# Mutations of a nanobody at its interface with a DUF370 protein

The target was a DUF370 domain-containing protein from Bacillaceae.

Target sequence: MYVHAGEDMMIRSNEIIAILERETVEYSQEIQKFLQHKEDLIINLSNGDFKSLIITQPHIYFSPIASSTLKKRLLDMKDHELMI

Starting nanobody, numbered sequentially along its chain: QVQLQESGGGLVQAGGSLRLSCAASGRTSPFMNMGWYRQAPGKEREFVATIGRFGGAKYADSVKGRFTISRDNAKNTVYLQMNSLKPEDTAVYYCAATDPTRGALRVDPEDMDYWGQGTQVTVSS

Predicted structure:
Amino acid sequence: MYVHAGEDMMIRSNEIIAILERETVEYSQEIQKFLQHKEDLIINLSNGDFKSLIITQPHIYFSPIASSTLKKRLLDMKDHELMI
Amino acid sequence: QVQLQESGGGLVQAGGSLRLSCAASGRTSPFMNMGWYRQAPGKEREFVATIGRFGGAKYADSVKGRFTISRDNAKNTVYLQMNSLKPEDTAVYYCAATDPTRGALRVDPEDMDYWGQGTQVTVSS
Repeated sequence: MYVHAGEDMMIRSNEIIAILERETVEYSQEIQKFLQHKEDLIINLSNGDFKSLIITQPHIYFSPIASSTLKKRLLDMKDHELMI
Repeated sequence: QVQLQESGGGLVQAGGSLRLSCAASGRTSPFMNMGWYRQAPGKEREFVATIGRFGGAKYADSVKGRFTISRDNAKNTVYLQMNSLKPEDTAVYYCAATDPTRGALRVDPEDMDYWGQGTQVTVSS
């Protein structure tokens, strides 16, 4: 199962470890220190105006799509799988 | 229009220190990557230091331990603290910036989208 994360990028839903809001990234020194060590693994799908951060192994995606929208897409996919 | 403007260059004695600044204008969001390069007379432009939006940094071996790159994203400004300066550090220092799609810590000057006009640093013995 894949979720659209911006541009033409599709991400396997089972590879997603976390989805963070922009505000969490901007105001958490702990998250900023994590990102400091991972900057070569960033895939920027937005031009500095990201709305969410999608953490996978190994990549970190900066997405123009709101975290609530991505989380809803993932929840809808999980509910569909359980009903099948 | 994005513009990069360096400041803080000058003449300093060997062993001294200087702090360079580079302010970006014409844009409100922080660059994913900013860096410093230098060019001495008769030489090619060479990498000095690079920094990502979140503070990850890389340095040329020749400056490691002596130079520190930093940034203030709210001011859209990058800094280079240069300590223990040597005559071989004499060059024009250029600020550069880019927003790469993949990987934020760029070393190759050909990866940079924007360049400042440069600031002269002269280190006398």

All structures and binding changes described here were computed predictions, not experimental observations.

## The CDR2 and CDR3 loops

Trial 1 combined binder mutations R53K and A104H, giving a predicted loss in affinity relative to the starting design, the initial reference. In CDR2, K53 kept the backbone hydrogen bond to target E39 but lost arginine's hydrogen bond to target G48 and its packing against F50. In CDR3, H104 only grazed target E39 and D40, whereas A104 had lain against E39 and bonded to its backbone. Either mutation could have been responsible.

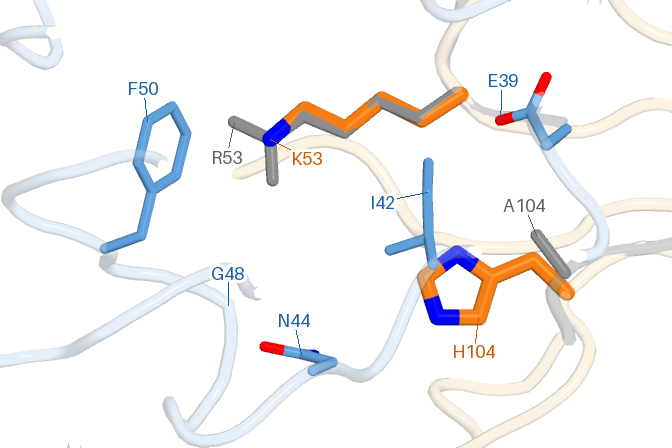
R53K and A104H near target E39, I42, N44, G48 and F50, with old side chains gray, new ones orange and target residues blue. The close-ups each come from a single predicted structure, whose polar contacts are dashed; some don't hold up in repeat predictions, and the text doesn't count them.

With G52V in place in trial 2, predicted binding fell sharply. Binder G52, in CDR2, had lightly touched target E39, and the valine variant could not be placed reliably on the target. Glycine has no side chain and permits unusual backbone angles, so valine may have crowded or reshaped the loop.

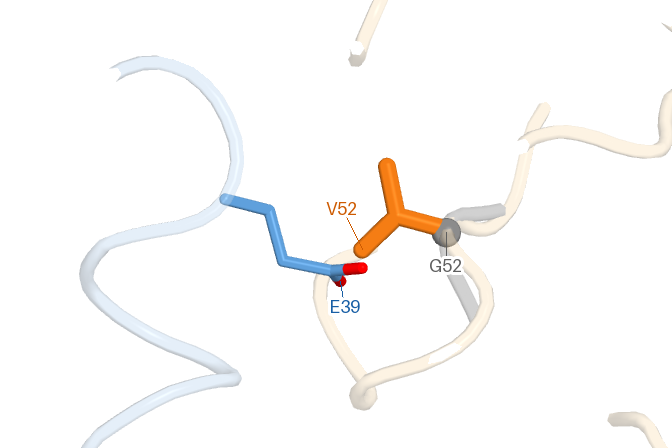
G52V beside target E39, with the variant superimposed on the reference pose.

Trial 3, G55A with R102K, was modelled as binding far more loosely than the reference. The backbone of binder G55 had hydrogen-bonded to target Q36 and E39, while binder R102 had rested on target I43. No dependable complex emerged, and the effects of these seemingly conservative mutations could not be separated.

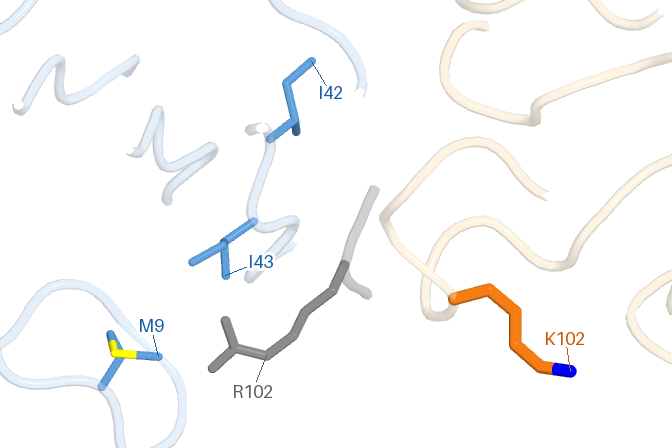
R102K near target M9, I42 and I43, with the variant superimposed on the reference pose.

After G103S and A104R in trial 4, the binder showed a predicted loss in affinity. The backbone bonds from binder G103 and A104 to target I42 and E39 disappeared: S103 only brushed I42, and R104 bonded to the backbone of target D40 instead. Binder M32, R53 and L105 also lost contacts, suggesting a disturbance that spread beyond the mutated pair.

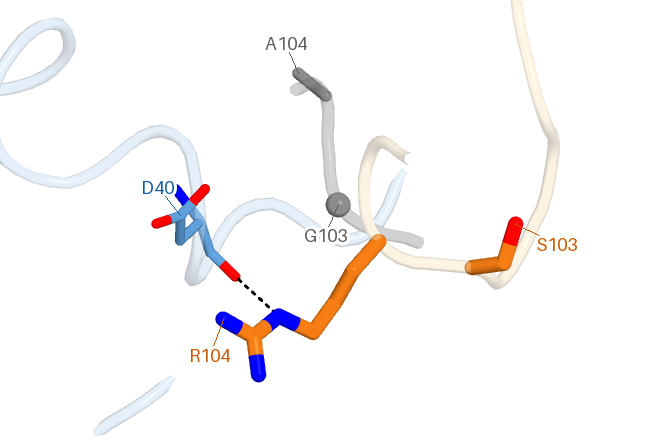
G103S and A104R near target D40, with the reference binder superimposed on the new pose.

With D99Y in CDR3, computed binding fell in trial 5. Binder D99 had made no persistent target contact, and the tyrosine merely skimmed target N44, N47 and G48. Binder S29 gained a hydrogen bond to target D49, so the contacts did not explain the decline.

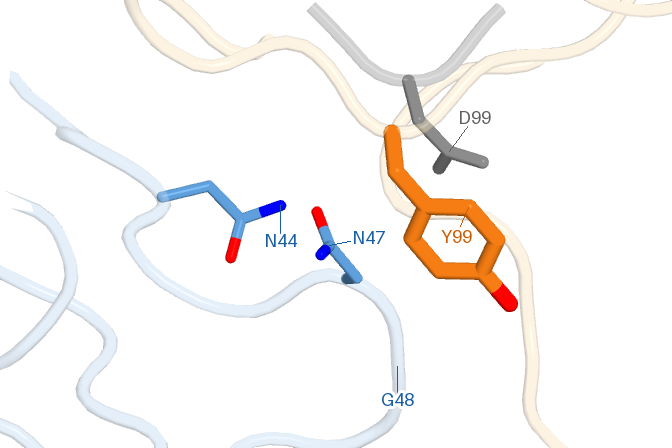
D99Y near target N44, N47 and G48.

Trial 6 paired R53S with G103D and was predicted to bind much more loosely than the reference. Binder R53 had engaged target E39, G48 and F50, and binder G103 had paired with the backbone of target I42. The variant had no well-defined binding mode. Serine may have been too short to reach F50, or aspartate may have fitted poorly against the target strand.

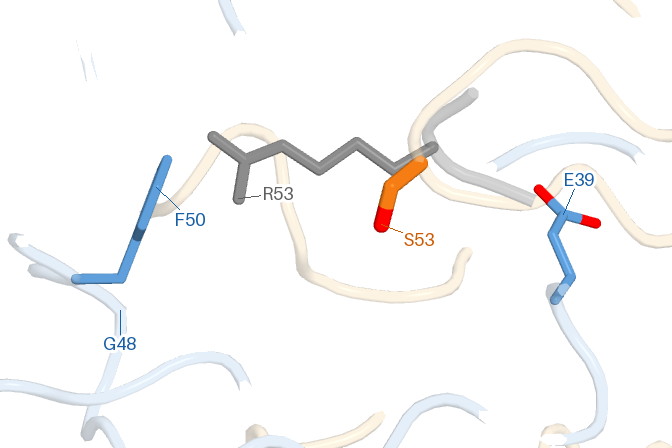
R53S near target E39, G48 and F50.

After G52T in trial 7, the binder showed a large loss in predicted affinity. As with valine, replacing the glycine beside target E39 left the complex uncertain. Threonine resembles valine in shape but is polar, which pointed to bulk or backbone geometry as the shared problem.

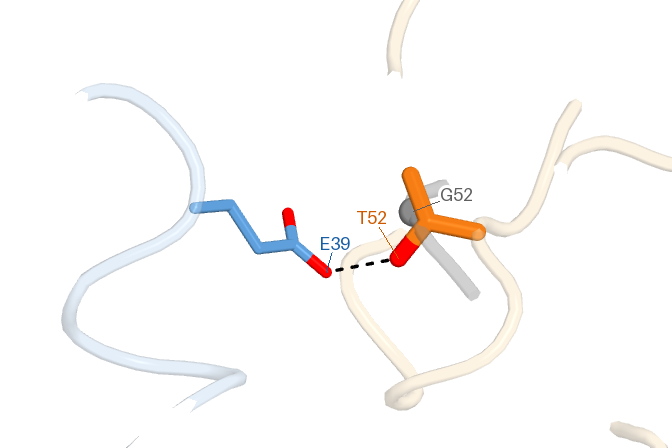
G52T beside target E39.

With G56Y in CDR2, modelled binding fell in trial 8. Binder Y56 retained the backbone hydrogen bond to target E39 and added packing against it, but binder L105 lost its packing against target E39 and D40. The large ring may have gained its contact at the expense of CDR3.

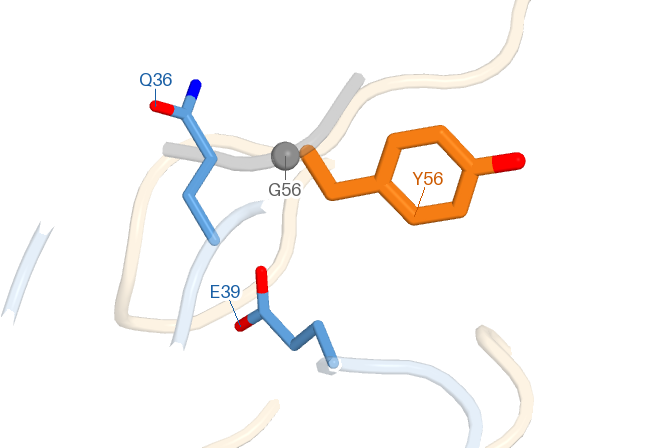
G56Y near target Q36 and E39.

## CDR1 and the tip of CDR2

Trial 9, R27L in CDR1, was predicted to bind far more loosely than the reference. Binder R27 had made only glancing contact with target N47, yet the leucine variant could not be positioned with confidence. So light a contact did not account for the size of the effect.

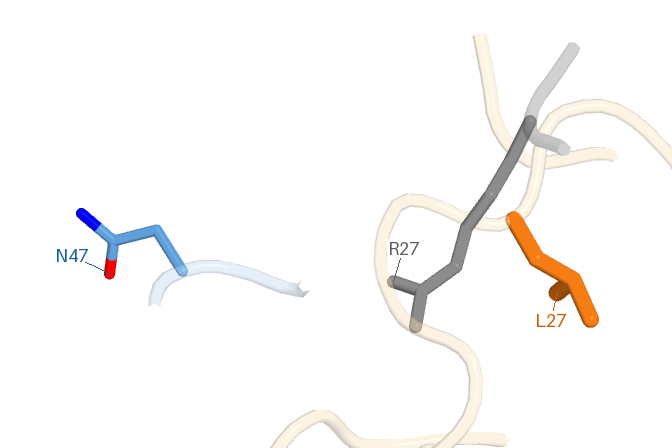
R27L near target N47.

After F54T and G56Y in trial 10, the binder showed a large predicted loss in affinity. Binder F54 had nestled among target V25, L35, Q36, E39, I42 and F62, and the variant yielded no reliable complex. G56Y alone had been less damaging, suggesting that removal of the F54 ring added to the harm.

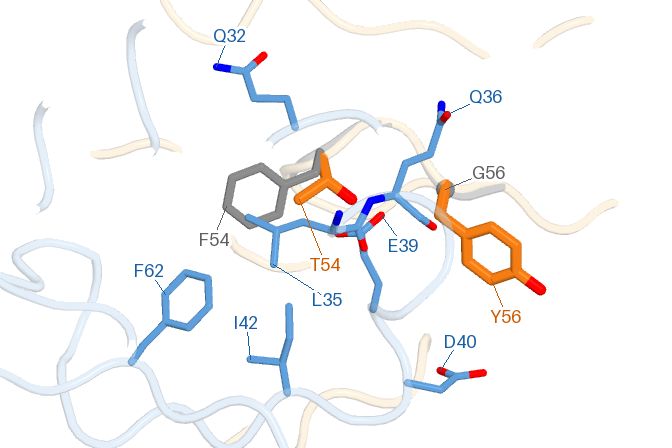
F54T and G56Y near target L35, Q36, E39, I42 and F62, with the variant superimposed on the reference pose.

With F54N alone in trial 11, predicted binding fell. The binder's placement again became uncertain. A small polar amide was probably a poor substitute for a phenyl ring in the largely hydrophobic patch where the target's helical and strand residues met.

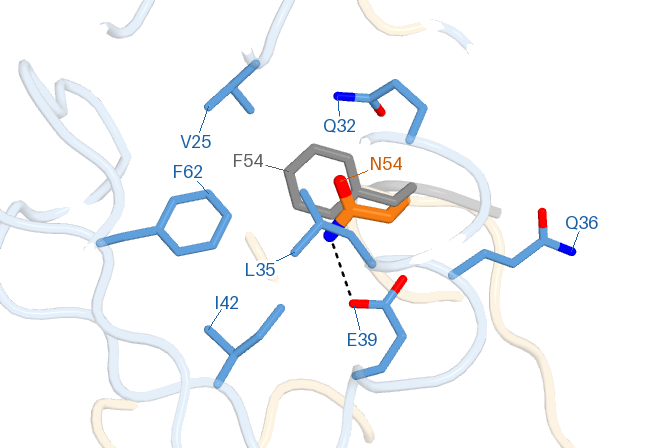
F54N near target V25, L35, Q36, E39, I42 and F62.

Trial 12, R53F, was predicted to bind more tightly than the reference and replaced it. Binder F53 kept the backbone bond to target E39, gave up the bond to G48, and lay against target F62 as well as F50. Binder M32 gained packing against target N44, and the backbone bond to target Q36 passed from binder G55 to F54. The target's neighbouring aromatic rings probably suited phenylalanine better than a charged, flexible arginine.

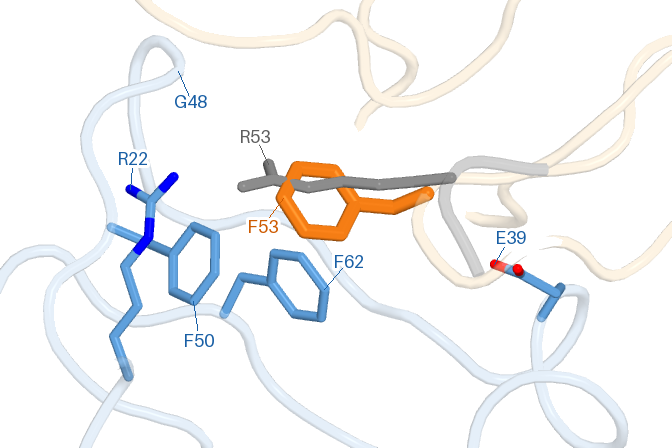
R53F near target R22, E39, G48, F50 and F62.

After G52Q and G55Y were added to the R53F reference in trial 13, predicted affinity dropped steeply. Both binder glycines had lain by target E39, with G55 bonding to it through its backbone, and no credible arrangement was found for the variant. This was consistent with a loop that had little spare room at these positions, although neither mutation was isolated.

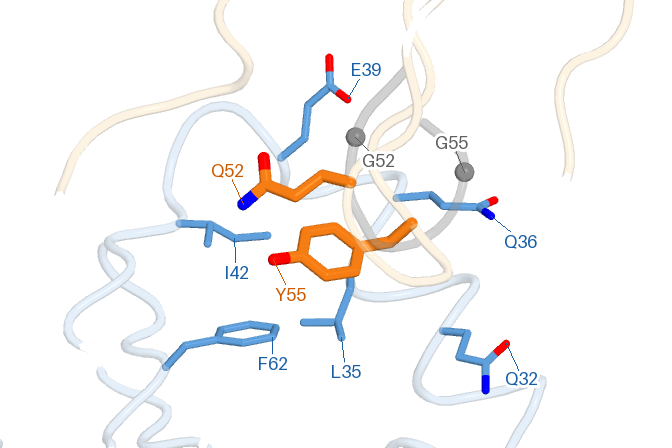
G52Q and G55Y near target Q32, L35, Q36, E39, I42 and F62.

## CDR3 and CDR1 along target residues 39–50

With T101V and A104R in place in trial 14, predicted binding rose, and both were carried forward alongside R53F. Binder V101 preserved the backbone pairing with target N44, while R104 lost alanine's contacts with target E39 and only grazed D40. In CDR1, T28 gained a hydrogen bond to target D49, and S29 left target G48 to pack against F50 and bond to its backbone. Binder K58 lost its salt bridge to target D40, and binder F54 its contact with target V25.

The new CDR1 contacts may have outweighed these losses, but neither mutation could be credited alone. A104R had also accompanied a predicted loss in trial 4, with a different partner and reference.

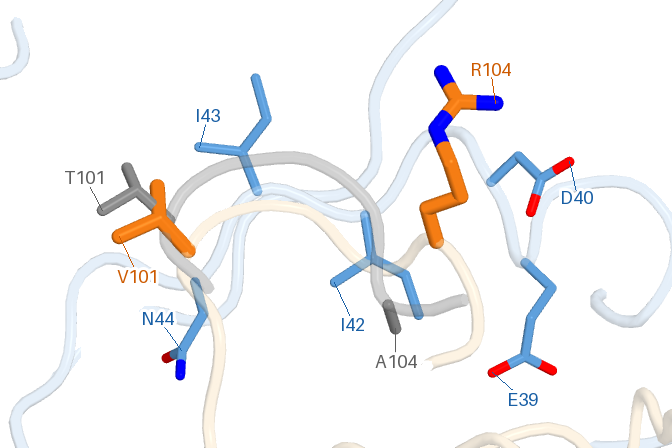
T101V and A104R near target E39, D40, I42, I43 and N44.

Trial 15, R27T, was modelled as binding far more loosely than the new reference. There, binder R27 had lain against target G48 and hydrogen-bonded to its backbone, whereas T27 made no lasting contact. Binder T28 and S29 also released target D49 and F50, with S29 returning to G48. Together with R27L, this suggested that arginine's long, charged side chain helped to position CDR1.

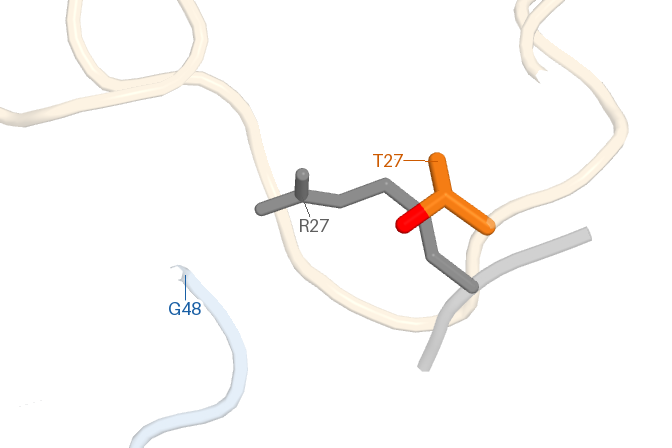
R27T near target G48.

## CDR2 against target E39 and the aromatic patch

After the reversion F53R in trial 16, the binder showed a large loss in computed affinity. Binder R53 still contacted target E39 and F50 but no longer packed against F62, and binder T28 and S29 lost their contacts with target D49 and F50. The ring at position 53 therefore appeared to support the CDR1 arrangement as well as its own packing.

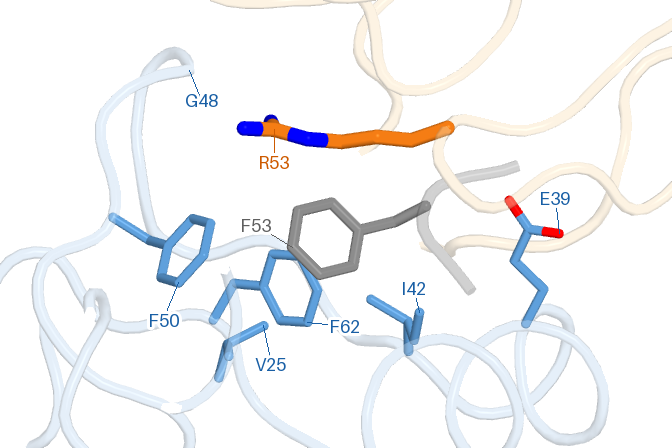
F53R near target V25, E39, I42, G48, F50 and F62.

With G56T in place in trial 17, predicted binding rose, and the variant became the reference. Binder T56 kept glycine's backbone bond to target E39 and added both packing and a side-chain hydrogen bond to that residue. Threonine's compact side chain probably placed a hydroxyl within reach of the glutamate without the bulk of the tyrosine in trial 8.

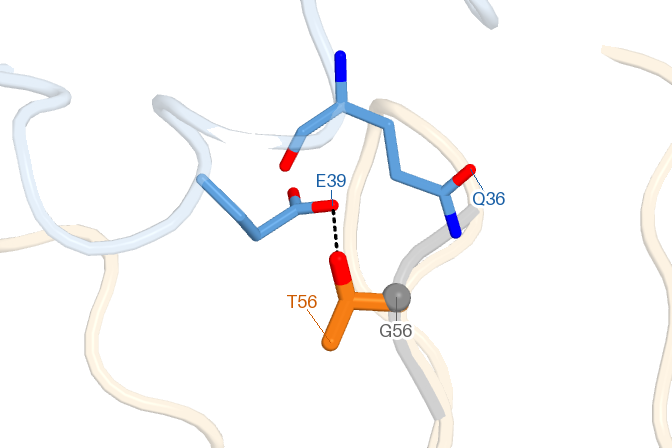
G56T near target Q36 and E39.

Trial 18, F53M, was predicted to bind much more loosely than the reference. Binder M53 retained contacts with target E39, F50 and F62, but not the packing against V25 that F53 made in this reference. Framework residue N73 lost a hydrogen bond to target Q32, while binder S29 gained one to target D49. Hydrophobicity alone seemed insufficient, implying a role for the flat, rigid ring.

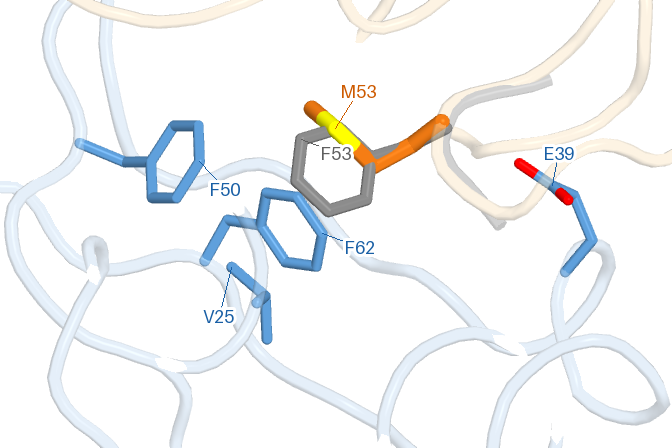
F53M near target V25, E39, F50 and F62.

After F54G in trial 19, the binder showed a large predicted loss in affinity. Binder F54 had been surrounded by target Q32, L35, Q36, E39, I42, L53, I60 and F62, and without its side chain no trustworthy complex was obtained. Like threonine and asparagine, glycine presumably left this pocket unfilled.

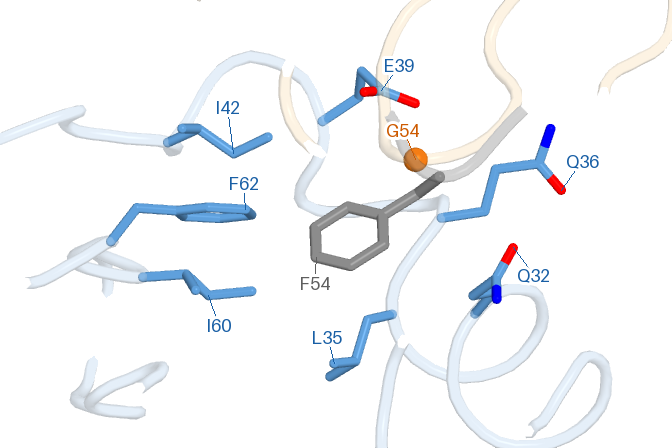
F54G near target L35, Q36, E39, I42, I60 and F62, with the variant superimposed on the reference pose.

## The whole interface

The best design was that of trial 17, carrying R53F, G56T, T101V and A104R. Its complex was modelled with confidence, and its predicted binding was far better than that of the starting design.

Final sequence: QVQLQESGGGLVQAGGSLRLSCAASGRTSPFMNMGWYRQAPGKEREFVATIGFFGTAKYADSVKGRFTISRDNAKNTVYLQMNSLKPEDTAVYYCAATDPVRGRLRVDPEDMDYWGQGTQVTVSS

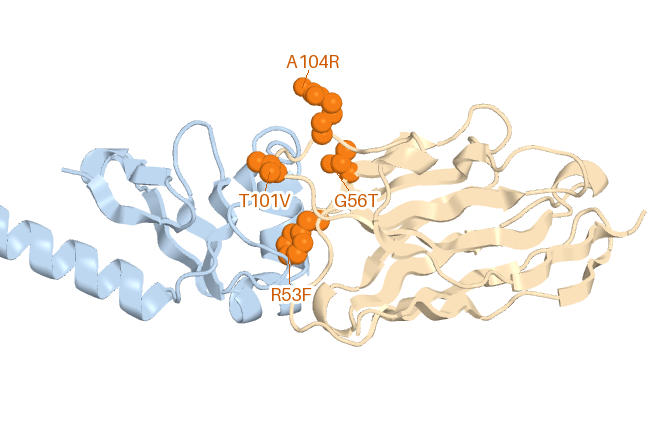
The final complex, with the target pale blue, the binder pale orange and the side chains of R53F, G56T, T101V and A104R as orange spheres.

The predictions favored an interface centred on adjacent aromatic rings in CDR2, with binder F53 against target V25, F50 and F62, and binder F54 in the pocket lined by target L35, I42, I60 and F62. Around target E39, they favored glycine at binder position 52 and a compact hydrogen-bonding threonine at 56. In CDR1, they favored the long R27 beside target G48, with the small polar T28 and S29 bonding to target D49 and F50. CDR3 attached largely through its backbone, with V101 and G103 paired to target N44 and I42. V101 and R104 were supported only as a pair.

The changes to avoid, by these predictions, were non-aromatic residues at binder positions 53 and 54, added side chains at 52, a bulky ring at 56, shorter uncharged residues at 27 and tyrosine at 99. Keeping binder G55 and G103 also appeared prudent, although they were only ever replaced together with another mutation.